The target is the KOW domain-containing protein of Mixia osmundae.

Target sequence: MGRVAASSSRTQRAAHFGAPSSERRERMAATLSKELRGQHSARSIPIRKDDEVLIVRGKNAGKEGKVIACYRKKYVIHIERIVREKVNGASVPIGIHPSNVVITKLKLDKDRTAILARKAAGKRAKAETMKVD

Starting nanobody binder, numbered sequentially: QVQLQESGGGLVQAGGSLRLSCAASGTISSITYMGWYRQAPGKERELVAGILDDDFTFYADSVKSRFTISRDNAKNTVYLQMNSLKPEDTAVYYCAAKKFSEDRTDYWGQGTQVTVSS

Modelled complex:
């Protein structure tokens, strides 16, 4: 009902629960490349150190490199050789938001493999109505 | 080994249009990214536009809405349609291709000159 849109409880609750923290994502997920999505049957995964990424948005779009640090409190990553220079000539890493990158190579370990396996199992169960092996 | 051949550069008046082409040959089945970059004299090479193997595209802010990247998979060719050209678009334009699923390897074309006169 359009009437409830004015100052409805739903609208006020959405503003309250839609705070910037949810948009900044407490999880640091980034989109997987098409090849990785095909290999792992997942669209995204929380990004981590040693993943390789391509930046697809912002001033540094088109650049790529290995993730050297993840700052979950600030919701940014630092990428190898993606820096700016300060007035005194020192190089400072540029913070890149994970929503602005695509993961092109995954660093795998036991925990990550388990996460991807669970995502793949869920997708396979859905696809079995279509006979997928 | 991937070979990239650019074409379509030249001299054009401000406000005009050009279409660049980049044909890829060789071991192209594992290319996951192709893009256009440009370098003006005395400046660093910068992104113009990129296209991923799922056809996701992205652009530098300075060319957004004026340039369009596209791909013809049957011809293994990537295009850059450049409209409303400005003198500041003058540069050597390079095609690049990347393979992400193997050792990271970048392939570059020889470059094609685009000159926009005022």
């Amino acid at each position: 009902m359009g009437r409830v849109a004015a100052s409805s409880s739903r609208t006020q609750r959405a503003a309250h629960f839609g705070a910037p923290s949810s948009e900044r994502r407490e999880r640091m997920a980034a989109t997987l490349s098409k090849e990785l999505r095909g290999q792992h049957s997942a669209r995204s995964i929380p990004i981590r150190k040693d993943d390789e990424v391509l930046i697809v948005r912002g001033k540094n779009a088109g650049k790529e490199g290995k993730v050297i640090a993840c700052y979950r409190k600030k919701y940014v990553i630092h990428i190898e050789r993606i820096v700016r220079e300060k007035v005194n000539g020192a190089s400072v890493p540029i913070g890149i938001h994970p929503s602005n990158v695509v993961i092109t190579k995954l660093k795998l370990d036991k925990d990550r493999t388990a996460i991807l396996a669970r995502k793949a199992a869920g997708k396979r169960a859905k696809a079995e109505t279509m006979k997928v092996d | 080994q991937v070979q990239l051949q650019e074409s379509g550069g030249g001299l054009v008046q401000a406000g005009g249009s050009l279409r660049l082409s980049c044909a890829a040959s060789g071991t192209i089945s594992s290319i996951t990214y192709m893009g256009w970059y440009r370098q003006a004299p005395g400046k660093e090479r910068e992104l113009v536009a990129g296209i991923l193997d799922d056809d996701f595209t992205f652009y530098a802010d300075s060319v957004k809405s004026r340039f369009t990247i596209s791909r013809d998979n049957a011809k293994n060719t990537v295009y850059l349609q450049m409209n409303s050209l400005k003198p500041e678009d003058t540069a050597v334009y390079y095609c690049a291709a990347k393979k992400f699923s193997e050792d990271r390897t970048d392939y570059w074309g020889q470059g094609t000159q685009v000159t926009v006169s005022s």

All structures and binding outcomes here are computed predictions rather than measurements.

## Mutant 1

Is T32H/T105G something I'd regret ordering?

Result: No, it improves predicted binding. In the binder's CDR1, T32 only grazes target E35, whereas H32 rests against it and forms a hydrogen bond. Position 105 in CDR3 makes no lasting contact either way, and binder R104 stops packing against target E52. Histidine's longer reach plausibly helps, though neither mutation is tested alone. This mutant becomes the parent sequence.

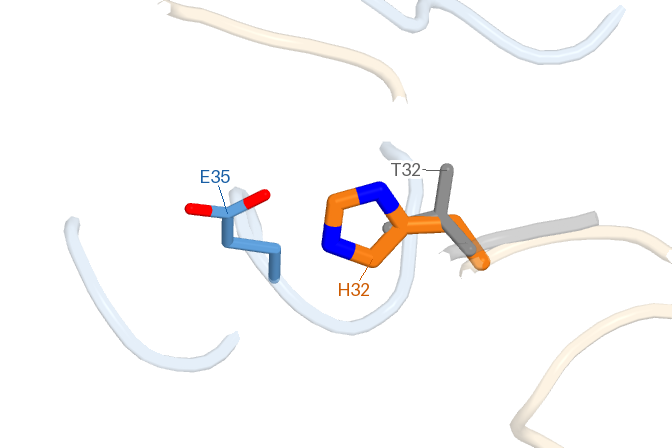
T32H beside target E35, with the old side chain gray, the new one orange and the target blue. Dashes in these pictures mark polar contacts in a single prediction; a bond that most other predictions lack is treated as absent in the text.

## Mutant 2

What is the verdict on S29F: tighter, looser or the same binding?

Result: About the same, as modelled. Neither serine nor phenylalanine at this CDR1 position engages the target. Binder S101 loses its hydrogen bond to target E35 at no evident cost. The parent sequence stays.

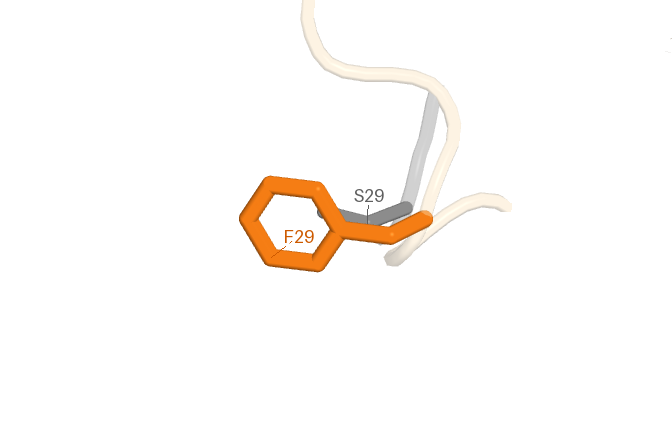
S29F, with no target residue near enough to draw.

## Mutant 3

What would you expect if Y33L/D53S were applied to the binder?

Result: Expect weaker binding. L33 in CDR1 still lies against target L54, and S53 in CDR2 against target K34, but binder F58 loses contact with target A61. Leucine offers less flat surface than tyrosine, and serine gives up a negative charge near a lysine, so either could be responsible. Neither is kept.

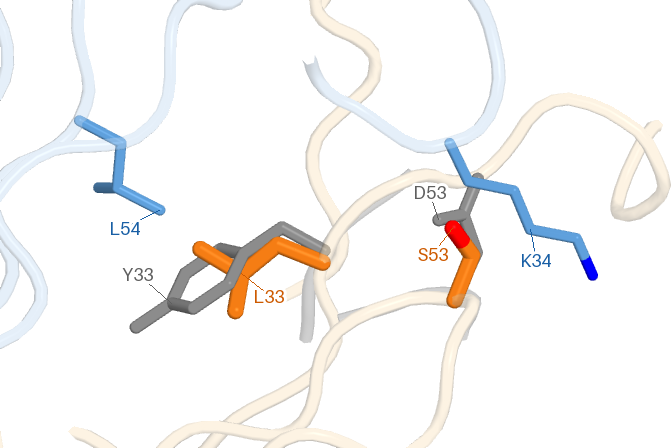
D53S and Y33L with target K34 and L54.

## Mutant 4

Does the L52Y mutant gain or lose affinity for the target?

Result: It loses a great deal of predicted affinity. L52 in CDR2 lightly brushes target L54 and V102. With tyrosine, the binder docks differently, and Y52 lies against target K123 and hydrogen-bonds to its backbone. The larger ring probably does not fit the original interface, and leucine stays.

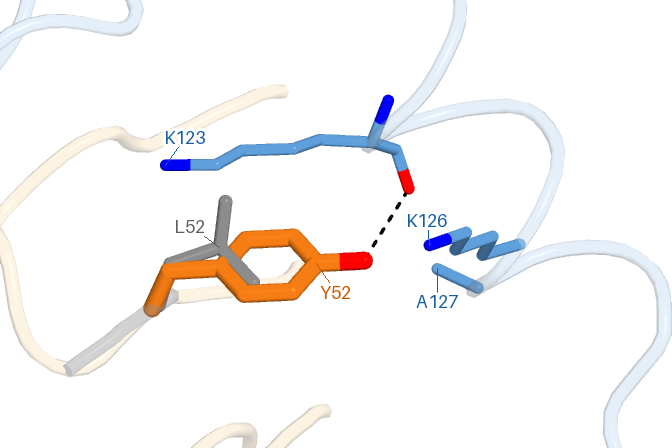
L52Y with target K123, K126 and A127, the old binder overlaid on the new pose.

## Mutant 5

Would I regret ordering D54Q/R104H?

Result: Probably; predicted binding gets far worse. In the parent sequence, D54 in CDR2 sits against target K34 and forms a salt bridge with target R37, while R104 in CDR3 pairs with target E52 and E64. Neither replacement holds a steady contact. Binder L52 settles against target L54 and V102, and binder D53 gains a hydrogen bond to the target's K34 backbone, but these apparently cannot replace the charge pairing. Both mutations are dropped, their separate costs unknown.

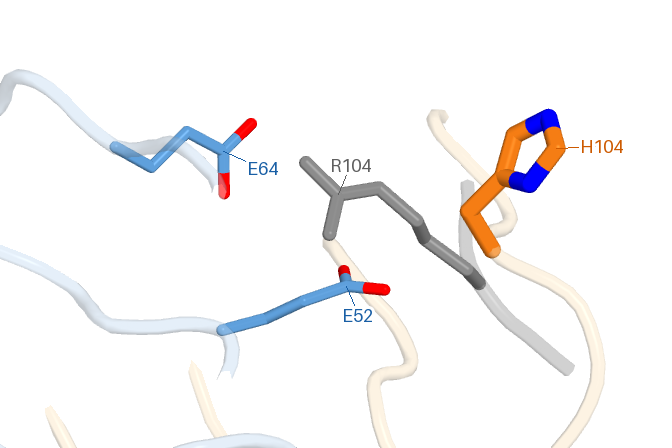
R104H with target E52 and E64.

## Mutant 6

Is binding with I28V tighter, looser or the same?

Result: Much the same, by prediction. This CDR1 residue has no stable contact with the target before or after, so trimming a methyl group seems to matter little. The parent sequence is unchanged.

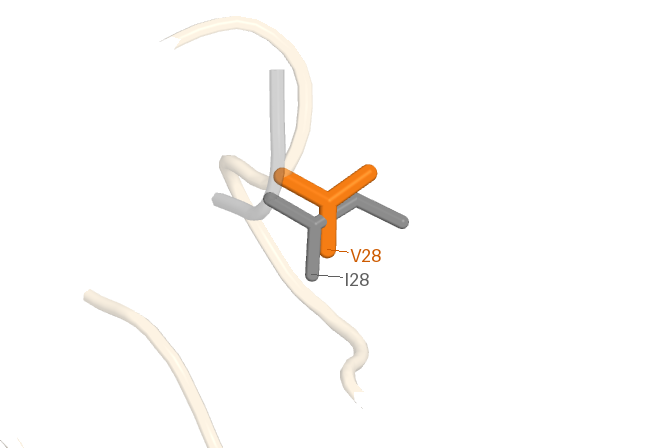
I28V, with no target residue within drawing range.

## Mutant 7

What would you expect from putting F100H into the binder?

Result: Expect weaker binding, most likely. F100 in CDR3 rests on target T104. Histidine keeps that contact, adds packing against target E35, and hydrogen-bonds to E35 and the T104 backbone. Elsewhere, the binder's D53 backbone gains a hydrogen bond to target K34, while binder S101 loses its bond to E35. Polar groups must shed water to bond at an interface, so the new bonds may not repay the loss of a hydrophobic ring. Phenylalanine stays.

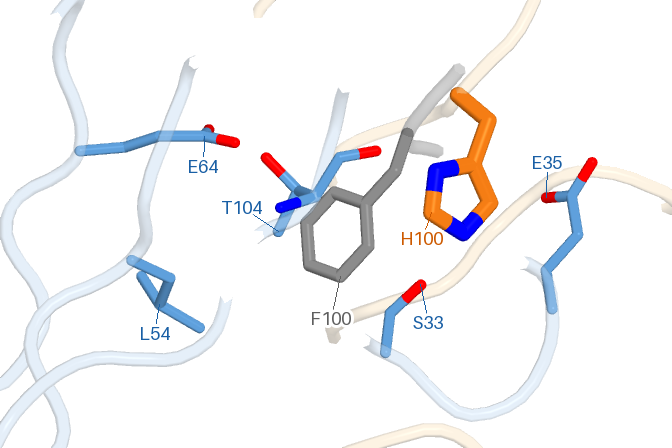
F100H among target S33, E35, L54, E64 and T104.

## Mutant 8

Does Y33V gain or lose affinity?

Result: It loses affinity in the model and is set aside. The binder's Y33 ring lies against target L54, which the short valine scarcely reaches. Binder F58 also loses target A61, as it did with Y33L/D53S, suggesting that tyrosine both covers L54 and helps seat the neighbouring surface.

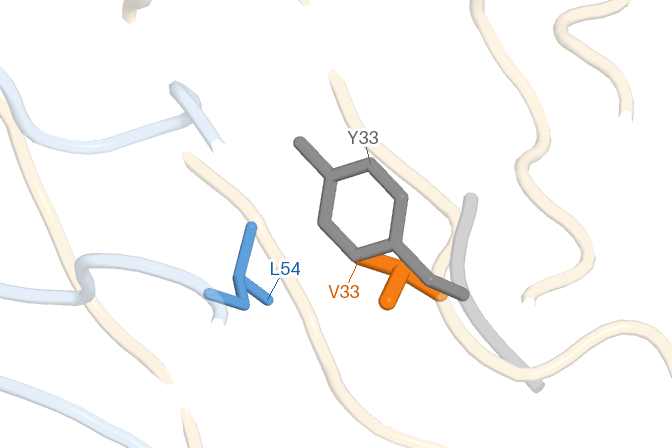
Y33V beside target L54.

## Mutant 9

Is D53Y/R104H an order I'd regret?

Result: Probably; computed binding gets much worse. In the parent sequence, binder D53 leans on target K34, and binder R104 forms salt bridges with target E52 and E64. The mutant cannot be placed reliably, so its contacts are unknown. Both mutants carrying R104H fare badly, which casts suspicion on losing the arginine without isolating it. The pair is discarded.

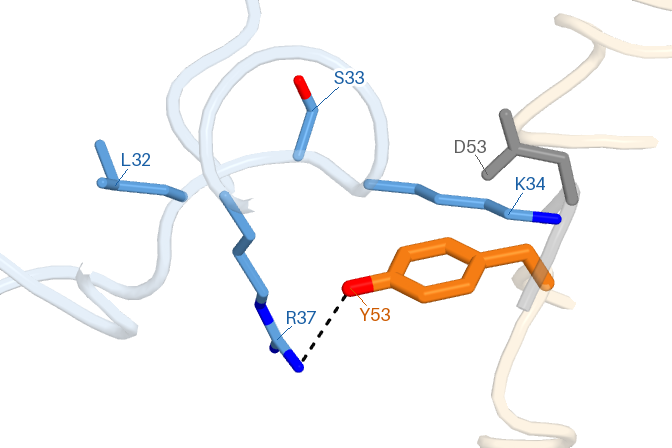
D53Y with target L32, S33, K34 and R37.

## Mutant 10

What is your verdict on S29F/T57A/D106F: tighter, looser or the same?

Result: Tighter, as predicted. D106 in CDR3 holds a negative charge close to target E64, whereas F106 packs against that glutamate. Binder positions 29 and 57 (CDR2) make no steady contact before or after. Framework Y37 gains packing on target G62, while binder S101 loses its hydrogen bond to target E35 and binder R104 its salt bridge to target E52.

Relief of charge repulsion is the likeliest explanation, since S29F alone changes little, but T57A may also contribute. All three mutations enter the parent sequence.

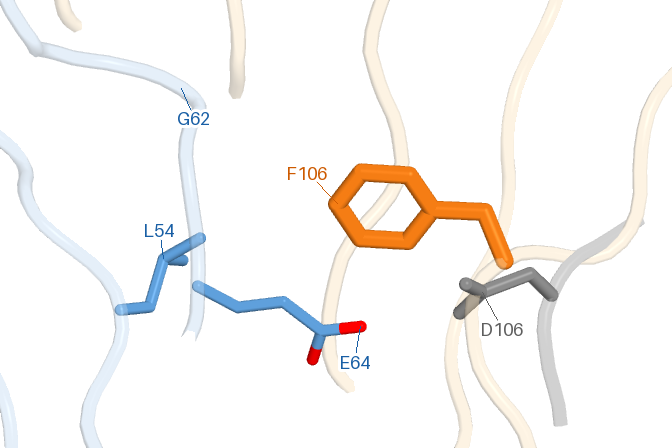
D106F with target L54, G62 and E64.

## Mutant 11

What would you expect if E102N were tried against the target?

Result: Expect weaker binding. E102 in CDR3 only skims target K105. N102 packs against it and forms a backbone-to-backbone hydrogen bond with target T104, and binder S101 gains hydrogen bonds to target S33 and E35. However, binder K98 stops packing on target E64. That loss, or the removal of a negative charge near K105, may outweigh the additions. Glutamate stays.

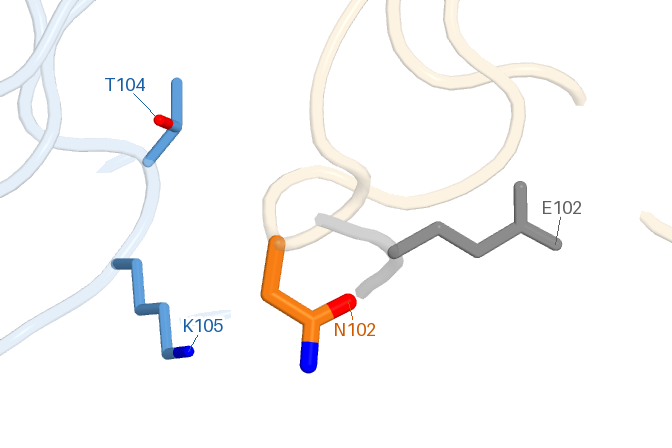
E102N with target T104 and K105, the old binder overlaid on the new pose.

## Mutant 12

Does the F58E/F100H mutant gain or lose affinity?

Result: Predicted affinity falls sharply, and no dependable binding pose emerges. In the parent sequence, F58 in CDR2 covers target V56 and A61, and binder F100 meets target S33 and T104. F100H alone is unfavorable in the earlier parent sequence, and placing a charged glutamate on a nonpolar patch probably adds to the damage. Neither is carried forward.

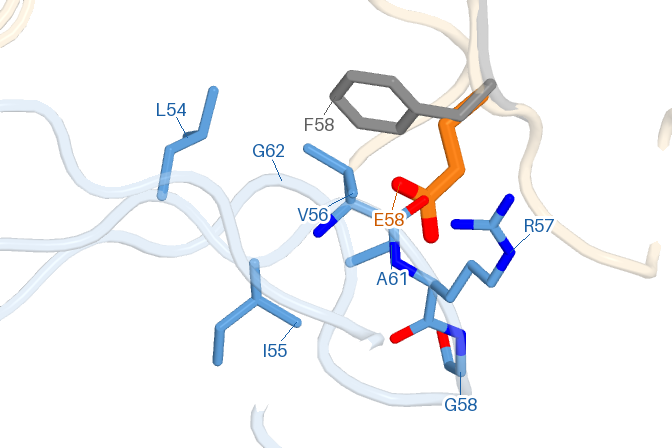
F58E overlaid on the earlier design's pose, near target V56, R57, A61 and G62.

## Mutant 13

Would I regret an order for F100L/G105Q/F106Y?

Result: Probably; modelled binding gets far worse. In the parent sequence's CDR3, F100 contacts target S33 and T104, G105 grazes target E64, and F106 lies against E64. The mutant's placement is too uncertain to show which mutation matters. Losing the ring at 100 or glycine's flexibility at 105 could disturb the loop. The parent sequence stands.

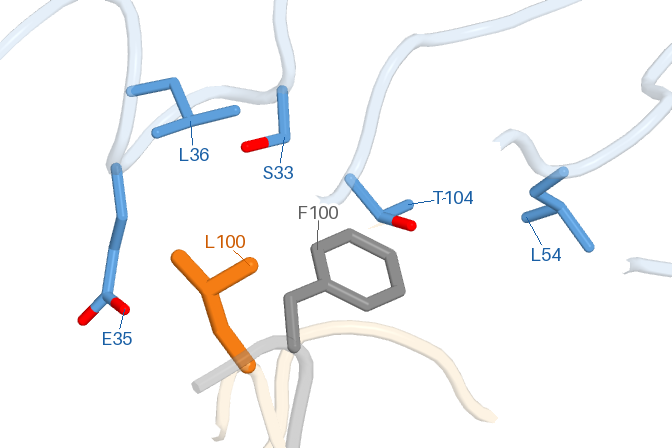
F100L among target S33, E35, L36, L54 and T104.

## Mutant 14

Is L52Y tighter, looser or the same when made in the current parent sequence?

Result: Far looser, by prediction. Binder L52 still just reaches target L54 and V102, and this time tyrosine leaves no trustworthy pose. Its rejection in both backgrounds suggests that a light contact need not mean room for a larger residue.

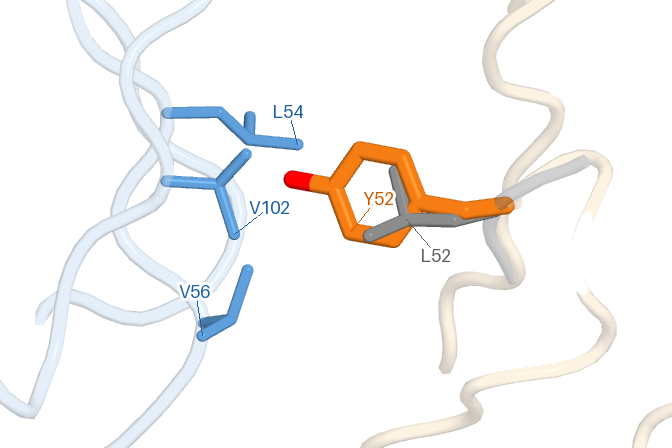
L52Y overlaid on the earlier design's pose, with target L54, V56 and V102.

## Mutant 15

What would you expect from a binder carrying F56L/F100Y?

Result: Expect weaker binding. F56 in CDR2 packs against target V56, a contact leucine fails to hold. Binder Y100 keeps target T104, trades target S33 for E35, L36 and Q39, and hydrogen-bonds to Q39. Uncovering V56 may be the cost, although the altered contacts at 100 could also hurt. Both phenylalanines stay.

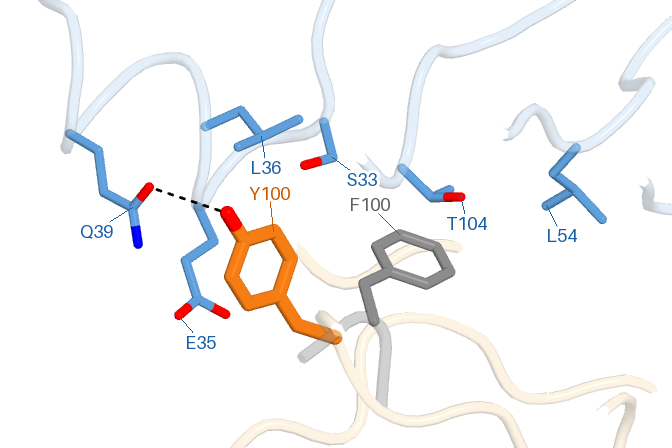
F100Y with target S33, E35, L36, Q39, L54 and T104.

## Mutant 16

Does K98N/E102W/F106Y gain or lose affinity?

Result: It loses heavily in computed affinity and has no reliable pose. In the parent sequence, K98 in CDR3 packs and forms a salt bridge with target E64, binder F106 also meets E64, and binder E102 lies at the edge of target K105. Removing complementary charges plausibly hurts, but no single mutation can be blamed. None is kept.

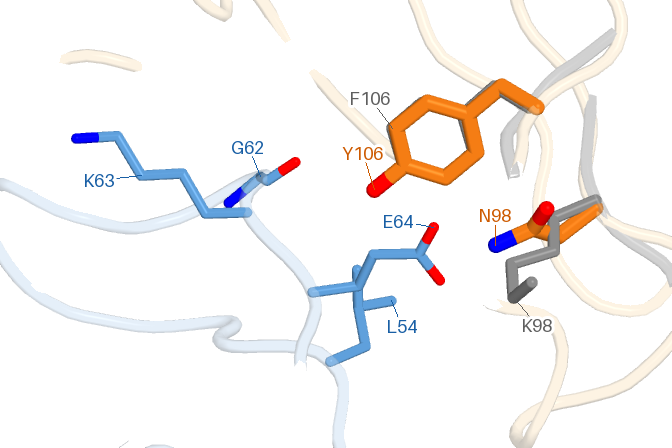
F106Y and K98N overlaid on the earlier design's pose, with target L54, G62, K63 and E64.

## Mutant 17

Is K99N something I'd regret ordering?

Result: No, predicted binding improves. Neither lysine nor asparagine at this CDR3 position holds a contact with the target, but the backbone of binder E102 gains a hydrogen bond to target K105. The effect may be indirect, through the shape of the loop. K99N joins the parent sequence.

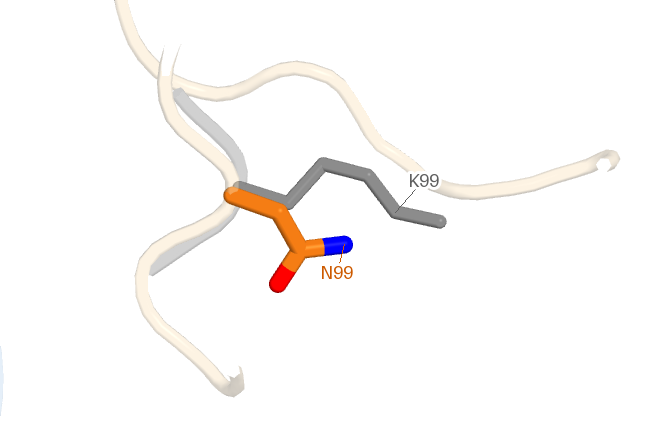
K99N, with no target residue close enough to show.

## What the predictions favor

The best design overall carries S29F/T32H/T57A/K99N/T105G/D106F. Its interface is modelled with confidence, and its predicted binding is far better than that of the starting binder.

Final sequence: QVQLQESGGGLVQAGGSLRLSCAASGTIFSIHYMGWYRQAPGKERELVAGILDDDFAFYADSVKSRFTISRDNAKNTVYLQMNSLKPEDTAVYYCAAKNFSEDRGFYWGQGTQVTVSS

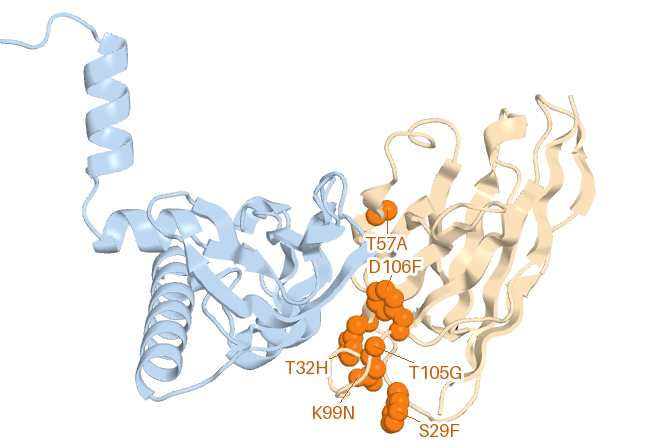
The whole final complex, with the target pale blue, the binder pale orange and side chains that differ from the start as orange spheres.

The predictions favor aromatic and hydrophobic cover over the target's L54, V56, A61 and G62, supplied by binder Y33, F56 and F58 together with framework Y37 and L47. Y37 also hydrogen-bonds to the target's G62 backbone. At binder 100, against target S33 and T104, phenylalanine is preferred, though only histidine is compared with it in isolation.

Around this patch, they favor polar partners that match the target. Binder D53 and D54 sit by target K34, with D54 pairing with target R37, and binder H32 hydrogen-bonds to target E35. Binder E102 and D103 meet target K105, although D103 also lies near the like-charged target E52. Target E64 appears best served by a positive K98 and an uncharged F106 on the binder. The role of binder R104 is less certain, since it is never mutated alone and has no steady contact in the final complex.

The predictions argue against tyrosine at binder 52 and against shrinking Y33 or making F100H or E102N. Combined mutations also suggest avoiding a smaller residue at binder 56 and an acidic one at 58 or 106. On this target, extra hydrogen bonds appear to be a poor trade for a well-placed hydrophobic ring or a complementary charge.